# Side-chain edits in a minibinder against a Sutterellaceae putative phosphoglycolate phosphatase

The target, a putative phosphoglycolate phosphatase from Sutterellaceae bacteria (possibly one domain of it): MTEHPNVYLFDLDGTLLDSAPDLAAAANHLREVRGLTPLPFETLRKTASSGARGLLGAAFGIHPDDPGYAEMVKEFLDYYEAHMAEHSHLFEGVPKMIDNIKAQGASWGIITNKHARFVHPLIKFHKLEPAVVVCGDTLKVSKPNPEPILFALKSIDAKASEAIYAGDDKRDIDAANEANVFSVAVKWGYLGSPQPVELWGADLIVHNPSEILEIKLTK

The starting design, an 86-residue minibinder: SLTVKELVEKLTKIITENKDKISKEDFDKLIELLKEALDIYETGKDGAGRVMKELQEIGQRLLEVLSVDTMIEINKLLDKIWLEVV

Modelled complex:
């Protein structure tokens, strides 16, 4: 028999929160202080789900193994921390989706590679009340490793078979599949992976938050 | 619902009960950071982001020496503290 999920787990950036404007502004700030012209928002937006790595890669062609990368990441994150709520907003339909999840008597949570010092102020600013939050620095591993999802489920005493995980990056789908959690790719997000979303191996692809509410799981 | 002071006291108790599994350096720093979190809450001064970052760094080391159930309890208490401190 099929029933609504008891637990709805989500990525933050590109799934619940449209954070790309403030992430892109941080990348362009680093360009401007170096005398470079800002890049178009749309060039930077598509890398937002990869955080500082994606934004700095797009903005400077710099990568984790390059000299000076760690210092540039620190510079980026310090600026972002000071400005992160200036333009960011919840995606259209997300507040209503969350209200309906709560009305079903279900729990919901956030699993993000974003670090706690950014996540918690954004949760407070946007008045989000998740039952569980797993940040990129909560564990020693992060997505696409399944451990963040497994940790979240254990924290709320839930089974993988009664949960979904929704995200906008292939890493989200890989983590959910390896955790044996119903995987949902959301097309309204950033979709920064080089592979088309149809090839990520998600159990379901959805186009707007209201489709999350239609999911039924075999229990 | 617990106050921030009560949350800090409860978390301090859990850390103290596990003191024998935690390095002296990490134990002393945890206690200092929790006092600092309470001070930030009570005074409204800056520094919550730094305190969170340092607590998460130590928390990753605690995962190597504490049980998953203990770490889940610690994380739940920290999340409640952050709701108030940030």
């Amino acid at each position: 028999m099929t029933e609504h999920p008891n637990v709805y787990l989500f990525d933050l950036d590109g799934t619940l929160l449209d954070s790309a404007p403030d992430l892109a502004a941080a990348a362009n700030h680093l360009r401007e202080v170096r005398g470079l012209t800002p890049l178009p928002f749309e060039t930077l937006r598509k890398t937002a789900s990869s955080g500082a790595r994606g934004l700095l890669g797009a903005a400077f062609g710099i990568h984790p193994d390059d000299p000076g990368y760690a210092e540039m990441v620190k510079e980026f994150l310090d600026y972002y921390e000071a400005h992160m709520a200036e333009h960011s907003h919840l995606f259209e339909g997300v507040p209503k989706m969350i209200d309906n999840i709560k009305a079903q008597g279900a729990s919901w949570g956030i699993i993000t590679n974003k670090h706690a010092r950014f996540v918690h102020p954004l949760i407070k600013f946007h008045k989000l009340e998740p039952a569980v939050v797993v940040c990129g620095d909560t564990l020693k591993v992060s997505k696409p490793n399944p451990e963040p999802i497994l940790f979240a489920l254990k924290s709320i005493d839930a089974k993988a078979s009664e949960a979904i995980y929704a995200g906008d990056d292939k890493r989200d789908i890989d983590a959910a599949n390896e955790a044996n959690v119903f995987s949902v790719a959301v097309k309204w997000g950033y979709l920064g992976s080089p592979q088309p979303v149809e090839l990520w191996g998600a159990d379901l692809i959805v186009h707007n938050p209201s489709e999350i509410l239609e999911i039924k799981l075999t229990k | 619902s617990l106050t921030v002071k009560e949350l800090v006291e409860k978390l301090t108790k859990i850390i103290t009960e596990n003191k024998d599994k935690i390095s002296k350096e990490d134990f002393d720093k945890l206690i200092e950071l929790l006092k600092e979190a309470l001070d930030i809450y009570e005074t409204g001064k800056d520094g919550a982001g730094r305190v969170m970052k340092e607590l998460q760094e130590i928390g990753q080391r605690l995962l190597e020496v504490l049980s998953v159930d203990t770490m889940i309890e610690i994380n739940k208490l920290l999340d409640k503290i952050w709701l108030e401190v940030v």

The site ran across two helical patches on the target, A116 to K124 and F151 to S155, and a loop carrying D137 to K140. In the starting design, binder helix 3 lay against that loop and the area around target R117, while helix 4 stretched from target K154 to H120. Everything said here about structures and binding comes from computational predictions, and none of it was measured.

## 1. K76Q

Binder K76, on helix 4, rested against target S155 and hydrogen-bonded to its backbone. Predicted affinity for K76Q was severely compromised.

The variant could not be placed on the target with confidence. Glutamine can also donate a hydrogen bond, but it is shorter and neutral, so lysine's reach or charge probably mattered here.

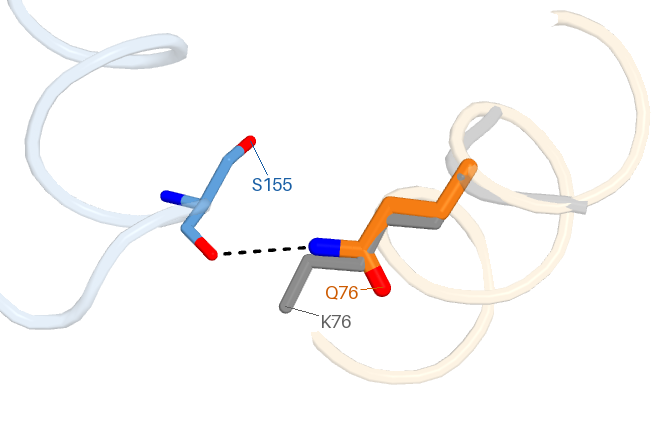
K76Q beside target S155, with the old side chain in gray, the new one in orange and the target in blue. The close-ups each come from a single predicted structure, whose polar contacts are dashed; only those that persist from model to model count as bonds in the text.

## 2. D69K

Binder D69, near the start of helix 4, formed a salt bridge with target K154. Where D69K was made, the binder's modelled affinity fell sharply.

The new lysine found no stable partner on the target. The likely reason is electrostatic: reversing the charge removed an attraction and put a positive side chain near another one.

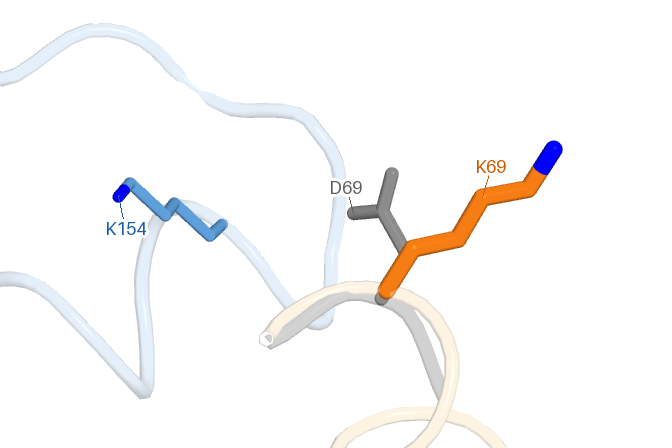
D69K next to target K154.

## 3. W82Q

Binder W82, toward the end of helix 4, lay against target H120. Between W82Q and the best design so far, still the starting sequence, predicted binding favored the starting sequence by a wide margin.

No reliable bound arrangement emerged. Tryptophan offers a histidine ring a broad, flat surface, which a small, flexible amide presumably could not replace.

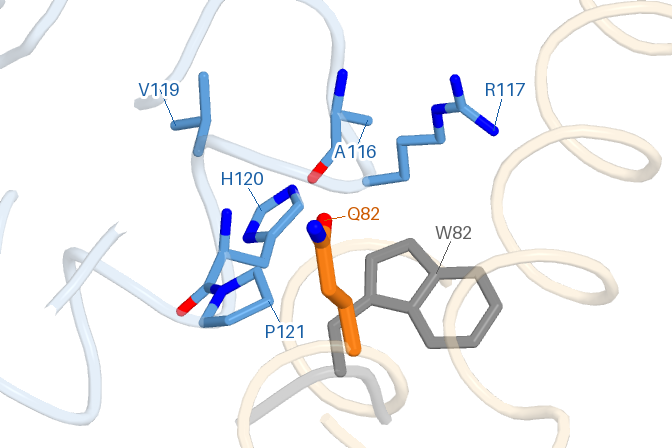
W82Q laid onto the earlier design's pose, with target A116, R117, V119, H120 and P121.

## 4. L63V + E84P

Binder L63, on helix 3, touched target L139, while E84, on helix 4, only grazed target K124. Expected affinity for L63V + E84P was badly compromised.

The model gave no dependable complex to inspect. Proline lacks the backbone NH that a helix uses for hydrogen bonding, and valine suits helices less well than leucine. Either could have disturbed the binder's shape, and this variant did not separate them.

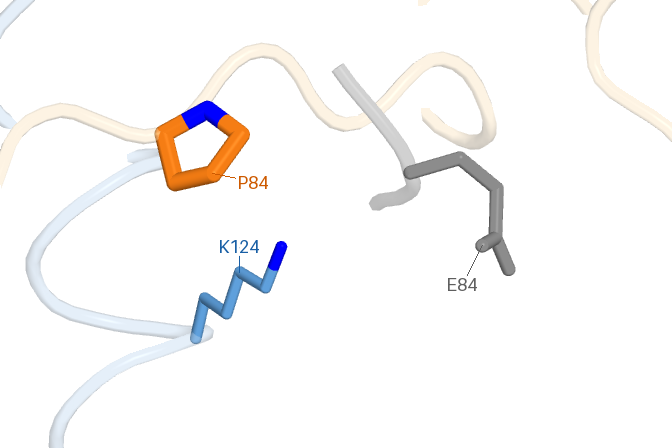
E84P superimposed on the earlier design's pose, near target K124.

## 5. E64V

Binder E64, on helix 3, lay alongside target K140 and formed a salt bridge with it. With E64V in place, computed affinity dropped steeply.

The binder's position became uncertain. Valine has neither the charge nor the length to pair with a lysine, so loss of the salt bridge is a plausible cause.

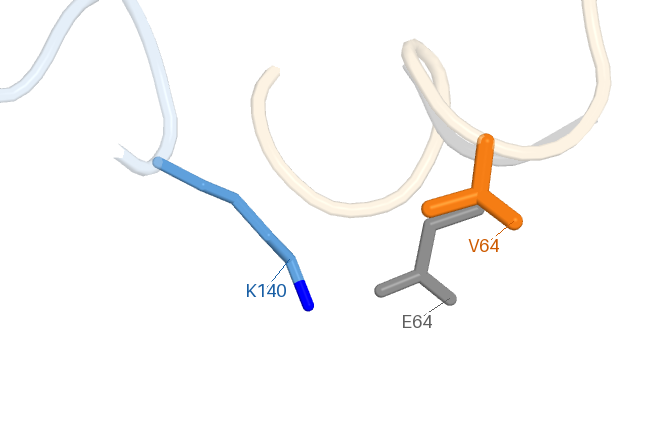
E64V overlaid on the earlier design's pose, with target K140.

## 6. Q56M + L83F

Binder Q56, on helix 3, sat against target A116 and D137 and hydrogen-bonded to D137 and T138. Binder L83, on helix 4, only brushed target K124. Against the best design so far, Q56M + L83F had the advantage in predicted binding, and both edits were carried forward.

M56 gave up the hydrogen bonds and nestled against A116, D137 and T138. F83 made a backbone hydrogen bond to K124, and binder K53 now leaned on target R117. Flexible methionine may have filled its space without the cost of burying an amide, although this comparison alone could not assign the gain to either edit.

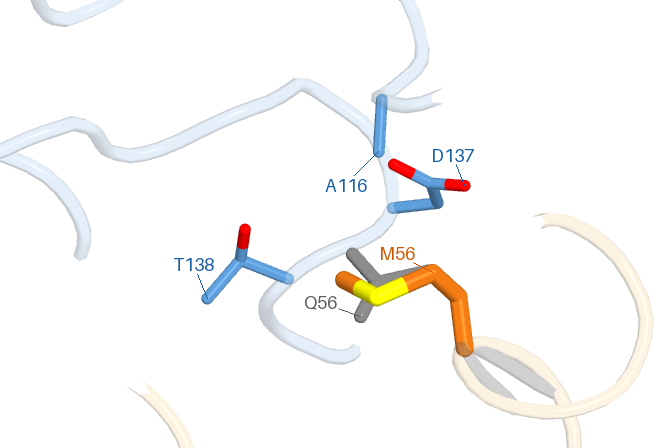
Q56M among target A116, D137 and T138.

## 7. Q60T + I72W

Binder Q60, on helix 3, touched target L139 and hydrogen-bonded to the backbone of D137 and L139. Binder I72, on helix 4, fitted against target F151, K154 and S155. Modelled affinity for Q60T + I72W was heavily compromised.

There was no trustworthy docked structure. Threonine may have been too short to reach the loop backbone, tryptophan may have been too large for the isoleucine's space, or both.

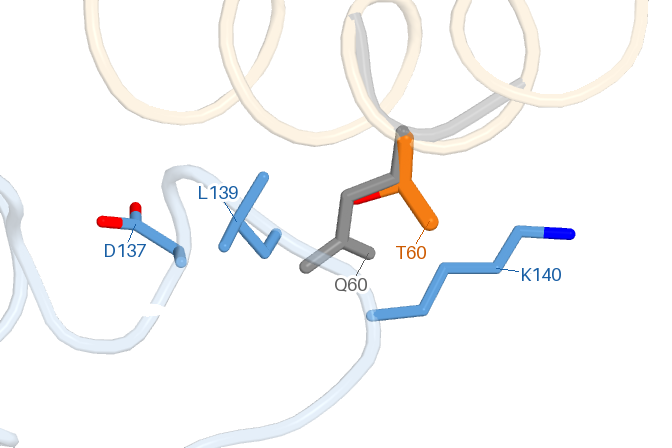
Q60T placed on the earlier design's pose, with target D137, L139 and K140.

## 8. L55T

Binder L55, on helix 3, had no consistent contact with the target. Where L55T was made, predicted affinity climbed a long way, and the edit joined Q56M + L83F in the best design so far.

T55 made no lasting target contact either, and the only addition was binder Q60 settling against target D137. The contacts do not explain so large a gain. A smaller side chain might have let the binder's helices sit differently, but that is conjecture.

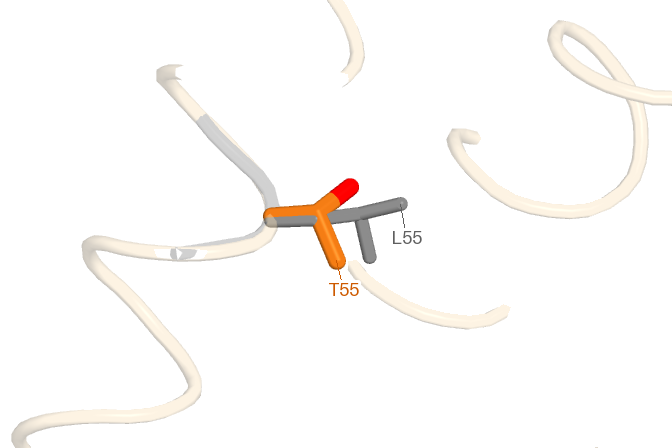
L55T, with no target residue close enough to be drawn.

## 9. M56F + N75F

Binder M56 contacted target A116, D137 and T138, and binder N75, on helix 4, rested on target F151. M56F + N75F versus the best design so far gave the latter a large advantage in computed binding.

The prediction did not settle on a convincing complex. Phenylalanine is bulkier and less adaptable than either residue it replaced, so crowding at one or both positions seems likely.

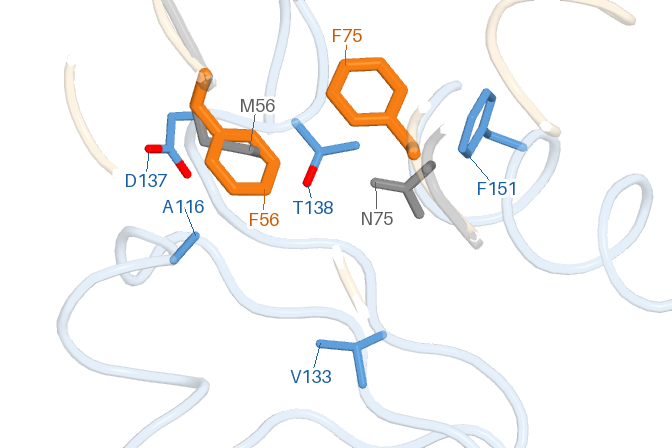
M56F + N75F with target A116, V133, D137, T138 and F151.

## 10. G49W + V86I

Binder G49, on helix 3, made only glancing contact with target E81 and R117. The binder's last residue, V86, lay against target H120, P121 and K124, with a backbone hydrogen bond to K124. Predicted affinity for G49W + V86I was greatly reduced.

How the variant would sit was left unresolved. Replacing glycine with tryptophan adds a great deal of bulk and could have caused a clash, but the extra carbon at position 86 cannot be excluded as a cause.

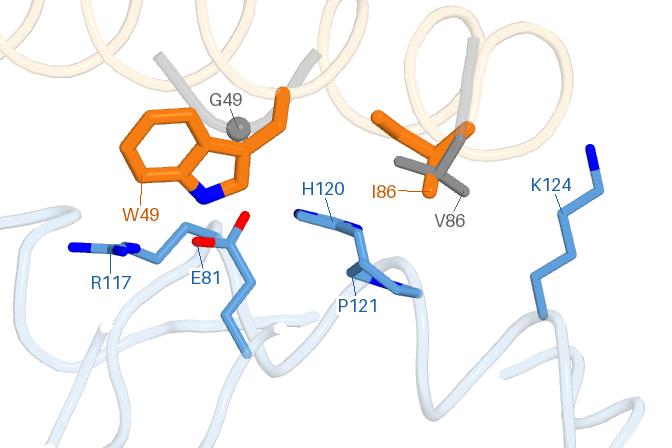
G49W + V86I with target E81, R117, H120, P121 and K124.

## 11. D79N

Binder D79, on helix 4, touched target H120 and hydrogen-bonded to it. Once D79N was made, expected affinity rose, and the edit was kept alongside L55T + Q56M + L83F.

N79 retained the H120 interactions and added a hydrogen bond to the backbone of target V133, in a strand. Binder N75 gained a bond to that backbone too. Asparagine is about the size of aspartate but can donate hydrogen bonds as well as accept them, which probably suited the strand better.

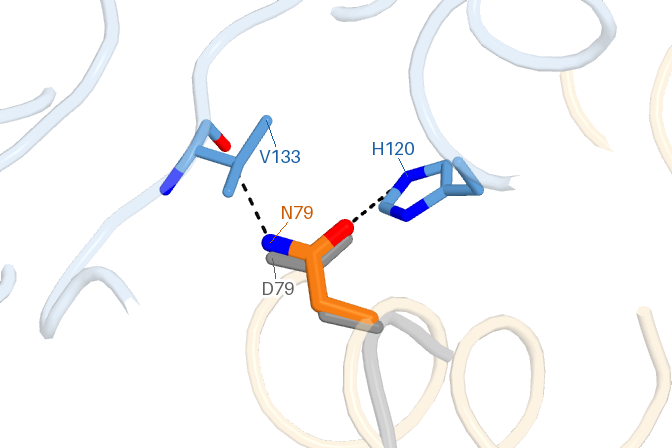
D79N with target H120 and V133.

## 12. I72K

Binder I72, seated against target F151, K154 and S155, was now edited on its own. In predicted binding, I72K trailed far behind the best design so far.

No credible binding mode was found. Lysine would bring a positive charge to a partly hydrophobic patch beside K154. Together with the variant containing I72W, this suggests a preference for a compact, nonpolar side chain.

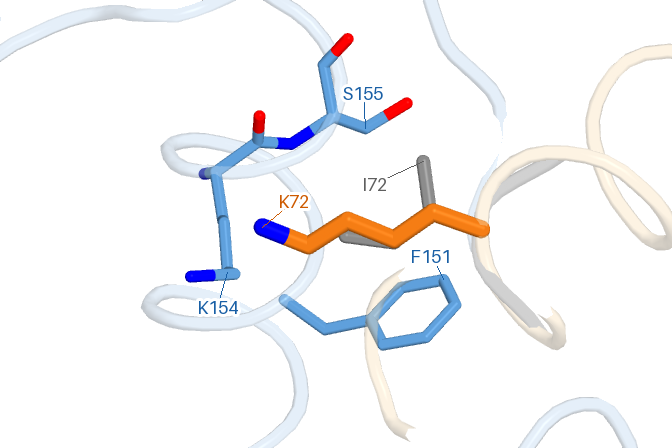
I72K laid onto the earlier design's pose, with target F151, K154 and S155.

## 13. Q60S + L63R

Binder Q60 lay against target D137 and L139 and hydrogen-bonded to the L139 backbone, and binder L63 also touched L139. Computed affinity for Q60S + L63R was essentially unaltered, so the pair was not adopted.

S60 still touched L139 but lost the hydrogen bond, while R63 traded L139 for a salt bridge with target E147. Binder V68 and M71 picked up target F151, binder N75 reached target T138, and binder M52 lost target H120. These gains and losses may have roughly cancelled.

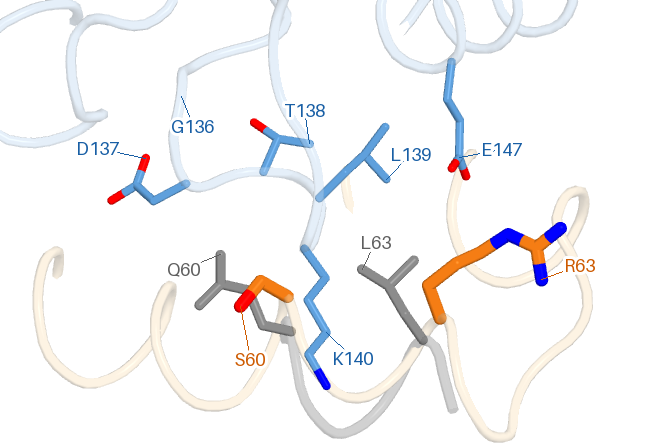
Q60S + L63R with target G136 to K140 and E147.

## 14. T16A

Binder T16, on helix 1, had no regular partner on the target. Where T16A was made, modelled affinity was largely preserved, and the best design so far kept its threonine.

A16 likewise stayed out of the interface. Alanine fits helices well, and it presumably left the binding face on helices 3 and 4 undisturbed.

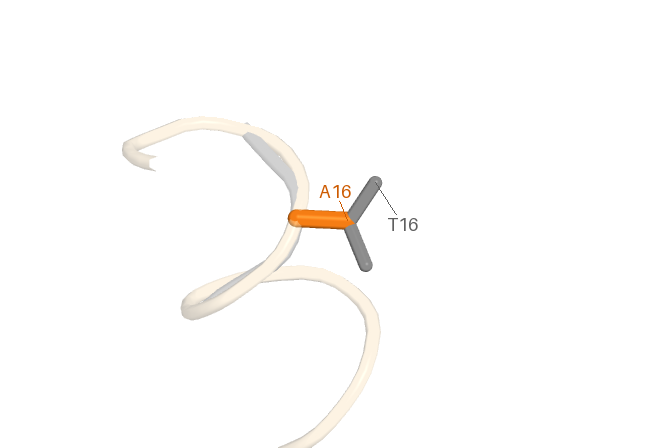
T16A, with no target residue near enough to show.

## 15. G49S

Binder G49 only skimmed target E81 and R117. G49S versus the best design so far was about a tie in predicted binding, and glycine stayed.

S49 hydrogen-bonded to both E81 and R117, while binder E64 lost its close packing against target K140. Hydrogen bonds at the rim of an interface compete with water, which may be why the new ones brought no clear benefit.

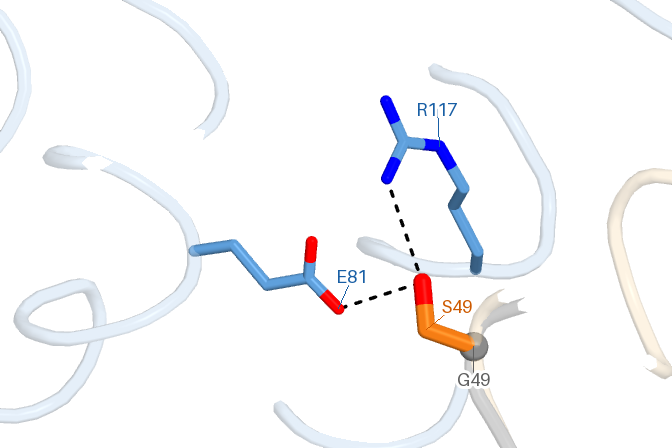
G49S with target E81 and R117.

## 16. L63S

Binder L63 rested against target L139. Expected affinity for L63S was about unaltered, and the edit was not carried forward.

S63 only just reached target L139 and K140, and binder M71 gained contact with target F151. The leucine's packing therefore appeared dispensable. In hindsight, this makes E84P the likelier culprit in variant 4, although valine at position 63 was never tried alone.

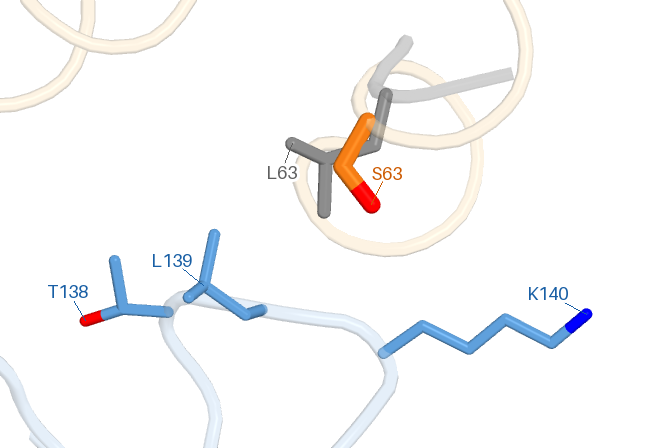
L63S near target T138, L139 and K140.

## 17. F83L

Binder F83 made a backbone hydrogen bond to target K124, and this edit restored the starting leucine. With F83L, predicted affinity held roughly steady, so phenylalanine remained.

L83 kept the backbone bond, which needs no particular side chain, and lay against target H120 and I123. Since undoing L83F made little difference, Q56M probably supplied the gain in variant 6, with the caveat that L55T and D79N had been added since.

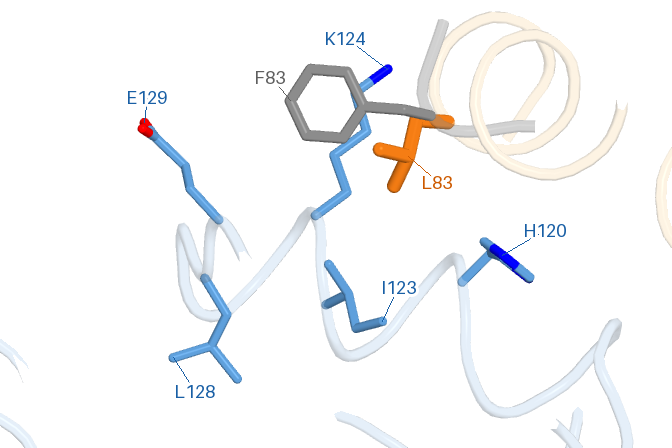
F83L with target H120, I123, K124, L128 and E129.

## The best design and what this target wants

The best design overall was variant 11, carrying L55T + Q56M + D79N + L83F. It was predicted to bind far better than the start, with a confidently modelled interface.

Its sequence: SLTVKELVEKLTKIITENKDKISKEDFDKLIELLKEALDIYETGKDGAGRVMKETMEIGQRLLEVLSVDTMIEINKLLNKIWFEVV

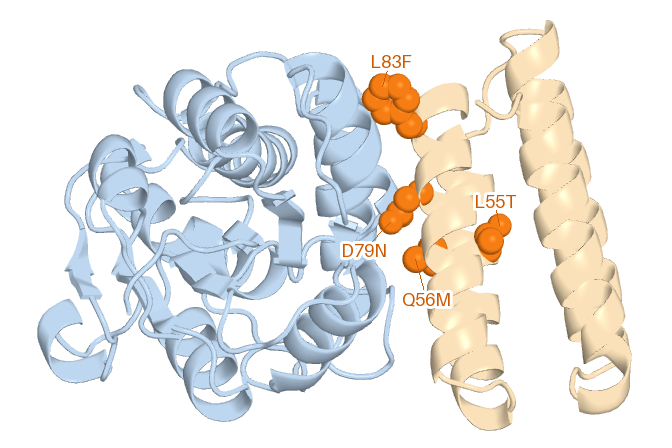
The whole final complex, with the target in pale blue, the binder in pale orange and the side chains that differ from the start as orange spheres.

On binder helix 4, the predictions favored an acid at 69 facing target K154, a compact hydrophobic residue at 72 against target F151, a lysine at 76 reaching target S155, and a tryptophan at 82 on target H120. At 79 they preferred a neutral amide to an acid, with binder N79 and N75 both bonding to the backbone of target V133.

On helix 3, they favored an acid at 64 for target K140 and, most likely, a flexible methionine at 56 against target A116, D137 and T138. Threonine was strongly preferred to leucine at 55, for reasons the contacts left open. Binder positions 16, 49, 63 and 83 had some latitude, accepting alanine, serine, serine and leucine respectively.

The predictions argued against removing or reversing the acids at 64 and 69, putting lysine at 72, or using glutamine at 76 or 82. New aromatic bulk at 49, 56, 72 or 75 and proline at 84 also looked risky, although each was seen only alongside another edit.